# Mutating a minibinder against a Rhodobacterales transcriptional regulator

The target was the phosphonate utilization associated transcriptional regulator from Rhodobacterales.

Target sequence: MNTVARELDAAQTVQDRLNVLCDVLCFRICTLRYPPGFRLSETALAEEFACSRTPLRRVLAWLEREELISSRQGVGTFVTALDASNLGQNFVVRSTLERAVVDIDPIDDPTPLVARFEDLQDRCARLKAQPGVSVFAELDMEAFDAFVEVTGNEALRQSCKSYYGRTTRHQLHSLAKDHVWLEAAYDNLCAHLSNMHSAVAAANLEAAAYYQIAYTRMIAP

Starting binder sequence: MSAWERVRKVVEGIIFEYEKLGSIKNKDQAKRKLEALEKVAKEDPEYKPLYEKFKKIAKKAGVI

Folding the sequences together gives this model.
Amino acid sequence: MNTVARELDAAQTVQDRLNVLCDVLCFRICTLRYPPGFRLSETALAEEFACSRTPLRRVLAWLEREELISSRQGVGTFVTALDASNLGQNFVVRSTLERAVVDIDPIDDPTPLVARFEDLQDRCARLKAQPGVSVFAELDMEAFDAFVEVTGNEALRQSCKSYYGRTTRHQLHSLAKDHVWLEAAYDNLCAHLSNMHSAVAAANLEAAAYYQIAYTRMIAP
Amino acid sequence: MSAWERVRKVVEGIIFEYEKLGSIKNKDQAKRKLEALEKVAKEDPEYKPLYEKFKKIAKKAGVI
Repeated sequence: MNTVARELDAAQTVQDRLNVLCDVLCFRICTLRYPPGFRLSETALAEEFACSRTPLRRVLAWLEREELISSRQGVGTFVTALDASNLGQNFVVRSTLERAVVDIDPIDDPTPLVARFEDLQDRCARLKAQPGVSVFAELDMEAFDAFVEVTGNEALRQSCKSYYGRTTRHQLHSLAKDHVWLEAAYDNLCAHLSNMHSAVAAANLEAAAYYQIAYTRMIAP
Repeated sequence: MSAWERVRKVVEGIIFEYEKLGSIKNKDQAKRKLEALEKVAKEDPEYKPLYEKFKKIAKKAGVI
């Protein structure tokens, strides 16, 4: 059973199932499994997820509000293009939100995050020997998700995830276009994960925020 | 993004770390980037101010 099917089976409410579908499609778009210009088929997705079109349309409406897809009547629904004109502004907002993660409702006990960053650090080190863009994208997203858990504020978590989605494809598109930089990207991610692990293990959440922002600055335009 | 621009971005991230935290955690990475930036600065004078800034920081942070 794949990870999506496992999460759908574990979902206990309609909203939980919708959240899983949103996360799956966001993941596919943000990791370039659905590249810019990719056409989404409601029929194919409804069949794949074993759901009716009504809940699927709610998921697609959410993705459109997040500017991950765009729909035009009579033409279709497509993954959005990377818009260089707004990219710098989106990275500034992303960095600002990353700073806020440790100021707004920070968790009292970071111990569970120590184990998460240790695991990510070990995985990055192993996977660096056989680097791949998709695998990098998954590690990068997991690292970001772990950082966002520093705040208990759900509104802030959602804002952070929104601006990650608006920015992360910049780095991944560059790596997919020219794989020569993939090793350097893994080096940067491994260094970042080591820094985050150390900060969280020391319960120094302010340092964790600055390490996160430093990493974001390394990949921004 | 050119090879030299990628070196610049990593160096700027490490400088940000130092300016906010007063230290550089991953000294091996910083040393490798300083060496790469030195080569870039010899070929393109526009990178010389960044190289000199990062070299100062590297000395203060114990990277070199």

All structures and outcomes here were predicted by a model rather than measured, so real binding may differ.

## Round 1: arginine 6 to alanine, phenylalanine 16 to tryptophan

In the binder's first helix, Arg6 hydrogen-bonded to target Ser174 and rested on Trp181, while Phe16 nestled among target Tyr210, Ile213, Ala214 and Arg217. The double mutant ranked far worse than the starting baseline, and the model could not place it reliably. Shortening one side chain, enlarging the other, or both could have been responsible.

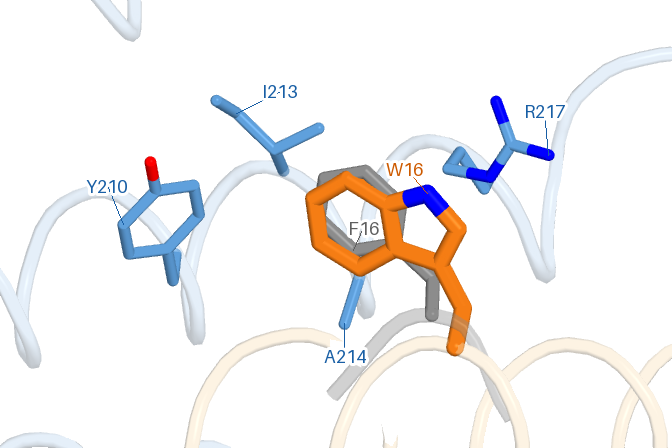
Phenylalanine 16 (gray) to tryptophan (orange), with target Tyr210, Ile213, Ala214 and Arg217 in blue. In every panel, a dashed line is a polar contact in that particular model; a bond that most other predictions lack is treated as absent in the text.

## Round 2: tryptophan 4 to lysine

Trp4, also in the binder's first helix, had no consistent contact with the target. The mutant ranked far better and became the baseline. Lys4 made no lasting contact either, so contacts did not explain the gain; perhaps a charged side chain suited a position outside the interface better than a large aromatic one.

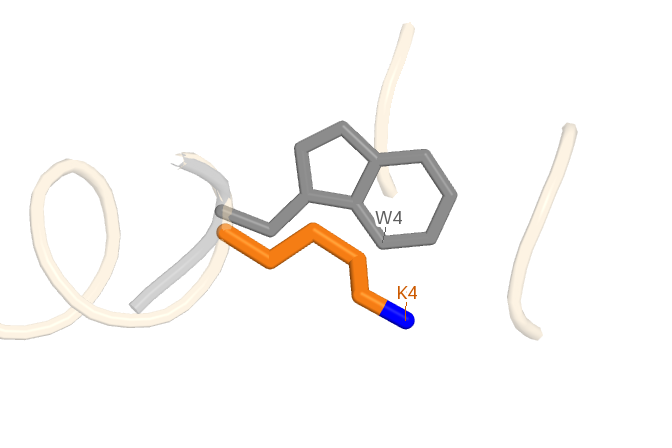
Tryptophan 4 to lysine, with no target residue near enough to draw.

## Round 3: valine 10 to leucine, glycine 13 to serine

Along the first helix, binder Val10 leaned on target Met218, and Gly13 grazed target Ala214 and Met218. These mutations were predicted to be very harmful and were dropped. Both new residues touched Met218, Ser13 hydrogen-bonded to the Ala214 backbone, and further hydrogen bonds appeared elsewhere, although binder Lys25 left target Tyr211. The extra bulk may have crowded a close approach between helices.

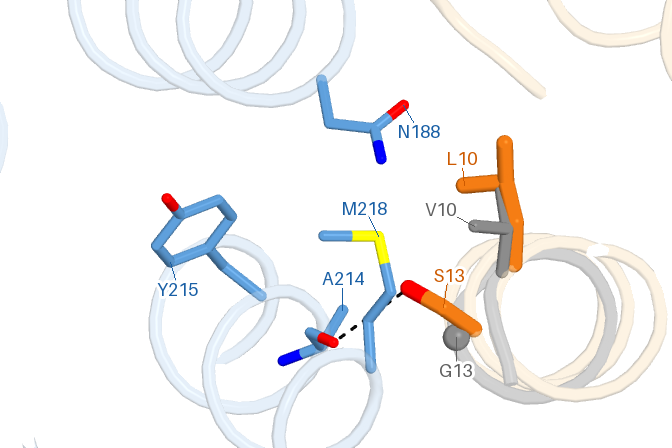
Valine 10 to leucine and glycine 13 to serine, with target Asn188, Ala214, Tyr215 and Met218.

## Round 4: glutamate 17 to aspartate, lysine 25 to arginine

The binder's first-helix Glu17 and loop residue Lys25 both touched target Tyr211, with Lys25 also reaching target Asn195. This variant ranked far worse than the baseline, and its position on the target was uncertain. Both charges were preserved, suggesting that length or shape mattered at one or both sites.

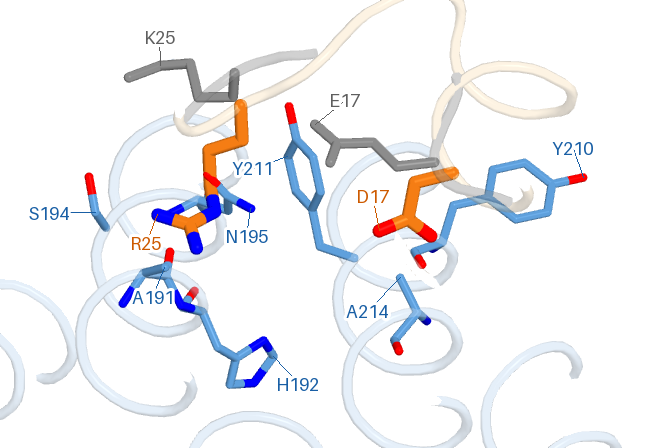
Glutamate 17 to aspartate and lysine 25 to arginine, overlaid on the baseline pose near target Asn195 and Tyr211.

## Round 5: arginine 6 to phenylalanine, glutamate 12 to glutamine

Binder Arg6 contacted target Ser174 and Trp181, whereas Glu12, on the same helix, only brushed target Arg217. The pair was predicted to be harmless, ranking about level with the baseline, and was not kept. Phe6 lay against target Trp181 and Ala184, while Gln12 had no regular partner. The Ser174 hydrogen bond vanished, as did one from binder Lys9 to the target's Pro221 backbone. Aromatic packing may have compensated.

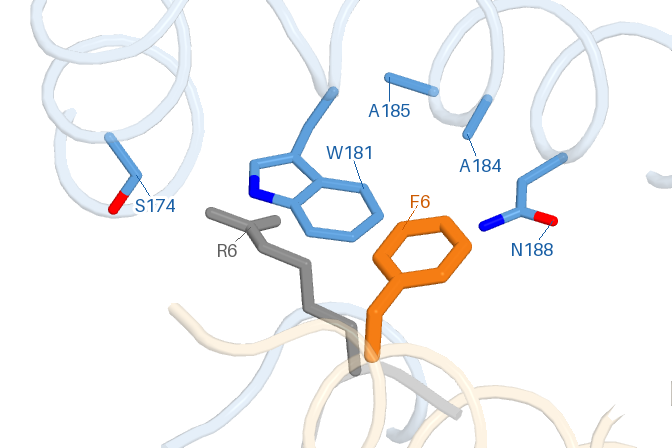
Arginine 6 to phenylalanine, with target Ser174, Trp181 and Ala184.

## Round 6: lysine 9 to phenylalanine, phenylalanine 16 to leucine

From the first helix, binder Lys9 touched target Met218 and hydrogen-bonded to the backbone of Ala220 and Pro221. Binder Phe16 occupied the patch around target Ile213. Replacing both ranked far worse and left no dependable binding arrangement. Phenylalanine cannot donate lysine's hydrogen bonds and leucine lacks a broad ring, so either loss was a plausible cause.

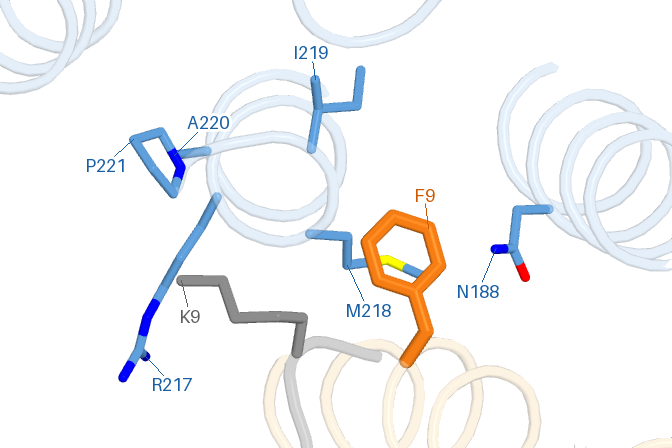
Lysine 9 to phenylalanine, with target Met218, Ala220 and Pro221.

## Round 7: arginine 6 to isoleucine, phenylalanine 16 to tryptophan

In the baseline, binder Arg6 still met target Ser174 and Trp181, and Phe16 met target Tyr210, Ile213, Ala214 and Arg217. This combination was predicted to be very harmful. Ile6 lost the Ser174 bond but retained Trp181, and Trp16 kept phenylalanine's partners, so the contacts explained little. Its presence in round 1 made the bulkier Trp16 a suspect, though it was never tested alone.

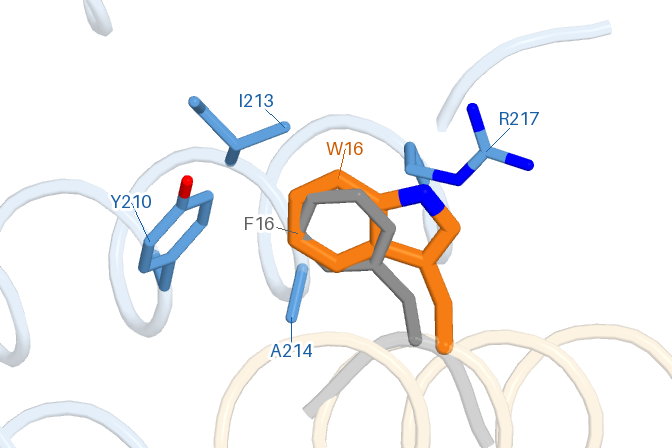
Phenylalanine 16 to tryptophan, with target Tyr210, Ile213, Ala214 and Arg217.

## Round 8: alanine 3 to leucine, lysine 20 to leucine

Near opposite ends of the binder's first helix, Ala3 touched target Trp181 and Lys20 lay against target Tyr210. With two leucines, the design ranked far worse and could not be positioned with confidence. Branched side chains may have fitted poorly beside these rings, but the two effects could not be separated.

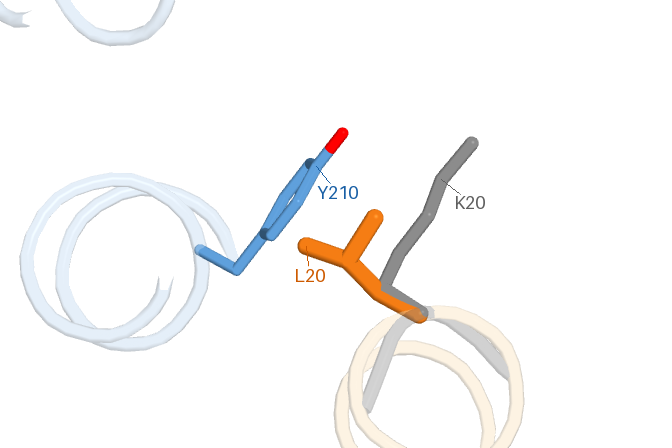
Lysine 20 to leucine, overlaid on the baseline pose beside target Tyr210.

## Round 9: valine 7 to leucine, glutamate 17 to methionine

Binder Val7, in the first helix, had no persistent target partner, while Glu17 rested against target Tyr211. The variant ranked better, and both mutations joined Lys4 in the baseline. Met17 reached target Ala214 as well as Tyr211, Leu7 stayed outside the interface, and binder Lys25 and Asn26 loosened their contacts. A flexible, nonpolar methionine probably suited this patch better than a carboxylate, although leucine's stronger helix preference could also have contributed.

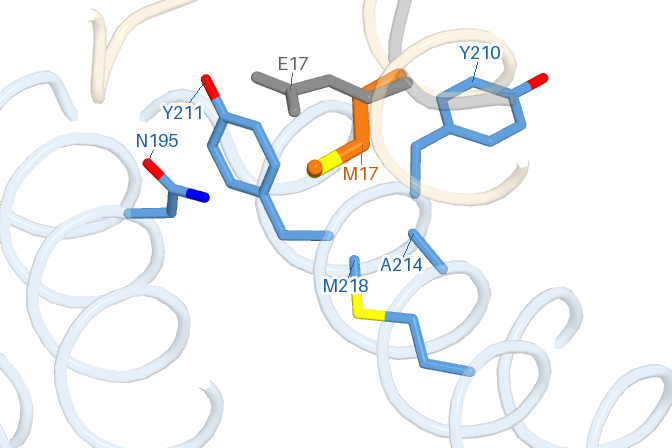
Glutamate 17 to methionine, with target Tyr210, Tyr211 and Ala214.

## Round 10: lysine 20 to glutamate

This mutation reversed the charge of binder Lys20, the neighbor of target Tyr210. It was predicted to be very harmful, and no trustworthy complex emerged. Lysine offers an aromatic ring both a long hydrocarbon stem and a positive charge, so the shorter, negative glutamate was probably a poor match.

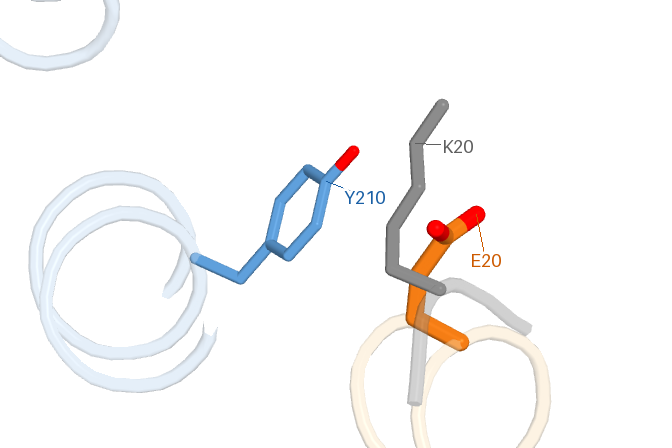
Lysine 20 to glutamate, with target Tyr210.

## Round 11: arginine 6 to lysine, glutamine 29 to asparagine

Binder Arg6 engaged target Ser174 and Trp181, and Gln29, in the second helix, hydrogen-bonded to target Asn188. Together these conservative mutations ranked far worse, leaving the binder's placement unresolved. Asparagine may have been too short to reach Asn188, or lysine may have covered Trp181 less well than the flat groups of arginine and phenylalanine.

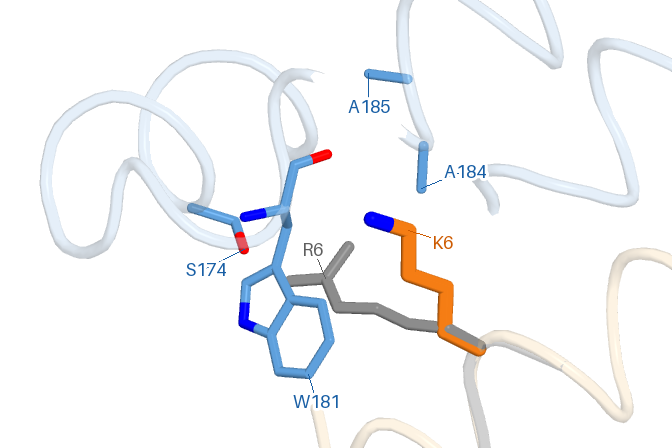
Arginine 6 to lysine, overlaid on the baseline pose near target Ser174 and Trp181.

## Round 12: phenylalanine 16 to glutamate, tyrosine 47 to phenylalanine

Binder Phe16 covered the patch around target Ile213 and Ala214, whereas Tyr47, in the third helix, made no sustained target contact. The pair was predicted to be very harmful, and the model found no convincing fit. Placing a carboxylate on a largely nonpolar surface seemed the likelier cause, though Phe47 might have affected the binder's fold.

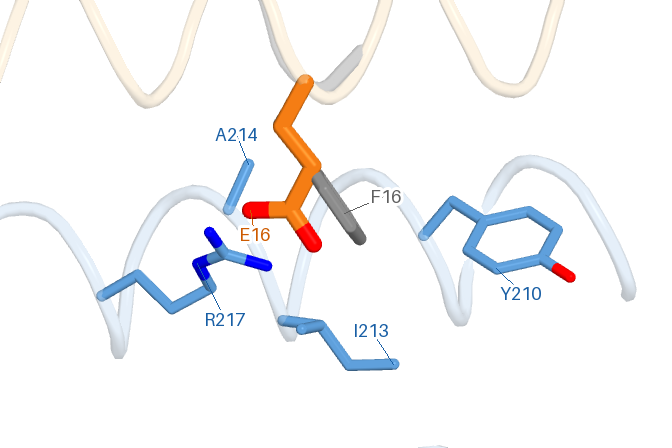
Phenylalanine 16 to glutamate, overlaid on the baseline pose with target Tyr210, Ile213, Ala214 and Arg217.

## Round 13: asparagine 26 to serine

In the binder's loop, Asn26 only skimmed target Ala191 and Asn195. Serine ranked worse and was not adopted. It hydrogen-bonded to Asn195 and the Ala191 backbone, while binder Arg6 lost its bond to target Ser174. That loss had been tolerated in round 5, so the contacts gave no clear explanation.

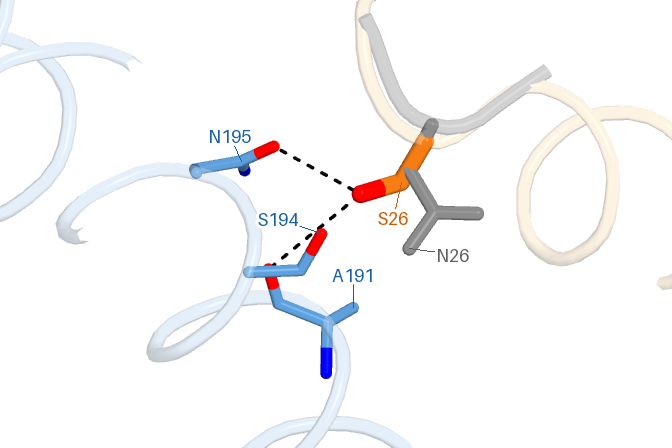
Asparagine 26 to serine, with target Ala191, Ser194 and Asn195.

## Round 14: valine 10 to isoleucine, lysine 20 to glutamate

Binder Val10 now made only glancing contact with target Asn188 and Met218, and Lys20 remained against target Tyr210. The double mutant ranked far worse, with no reliable placement. Glu20 alone had done the same in round 10, so little could be learned about Ile10.

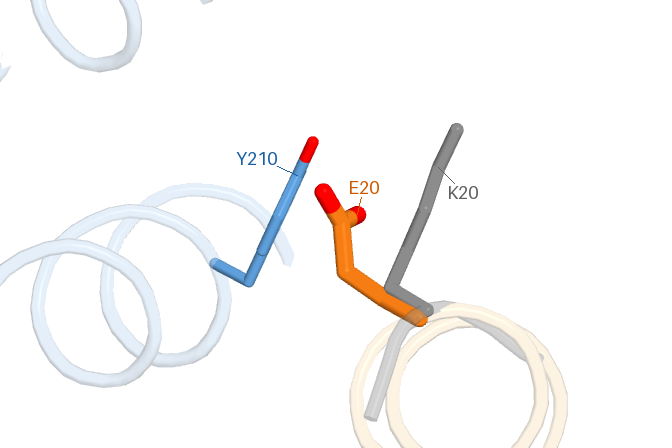
Lysine 20 to glutamate, overlaid on the baseline pose beside target Tyr210.

## Round 15: lysine 25 to histidine, glutamine 29 to tryptophan

From the binder's loop, Lys25 lightly brushed target Asn195, Ser198 and Tyr211, while second-helix Gln29 hydrogen-bonded to target Asn188. These mutations were predicted to be helpful and were kept. His25 hydrogen-bonded to target Ser194 and Ser198. Trp29 preserved the Asn188 bond and spread over target Asn188, Ala191 and Met218. Elsewhere, binder Lys33 gained a salt bridge to target Asp187, binder Met1 replaced Ala3 against target Trp181, and the Arg6 bond to target Ser174 disappeared. Rings that combine packing with hydrogen bonding may have suited this partly polar surface, but neither mutation could be credited alone.

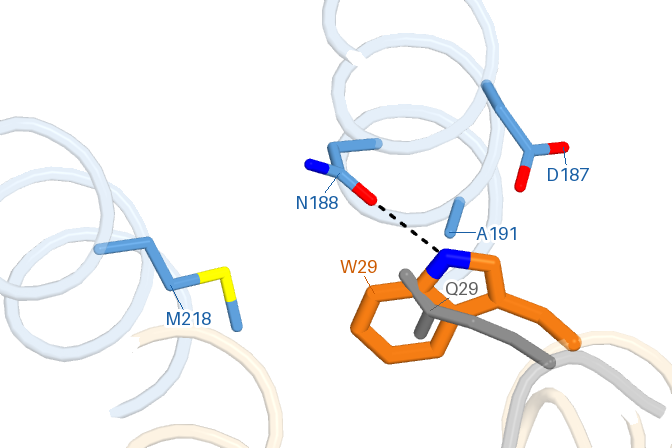
Glutamine 29 to tryptophan, with target Asp187, Asn188, Ala191 and Met218.

## The resulting design and what the predictions favored

The best design carried Lys4, Leu7, Met17, His25 and Trp29. It ranked far better than the start, and its interface was predicted with confidence.

Final binder sequence: MSAKERLRKVVEGIIFMYEKLGSIHNKDWAKRKLEALEKVAKEDPEYKPLYEKFKKIAKKAGVI

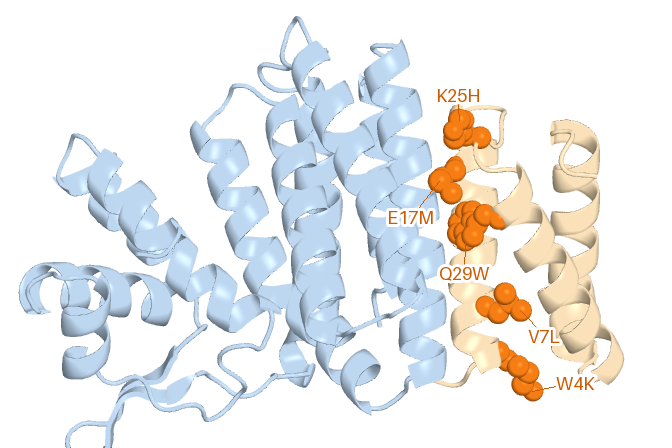
The final complex, with the target pale blue, the binder pale orange and the mutated side chains as orange spheres.

The predictions favored a first helix presenting Phe16, Met17 and Leu21 to the largely nonpolar target surface from Ala207 to Arg217. Around them, binder Lys20 lay against target Tyr210, Lys9 and Val10 met target Met218, and arginine or phenylalanine at position 6 covered target Trp181. Hydrogen-bonding rings at binder positions 25 and 29 extended the interface, alongside salt bridges from binder Arg32 and Lys33 to target Asp187. Outside the interface, lysine was strongly preferred to tryptophan at position 4.

The clearest things to avoid were glutamate at binder position 20 and, less severely, serine at 26. Paired mutations argued more tentatively against replacing Phe16, enlarging positions 10 and 13 together, or shortening 17 or 29. Neither a conservative substitution nor an extra hydrogen bond guaranteed a favorable prediction.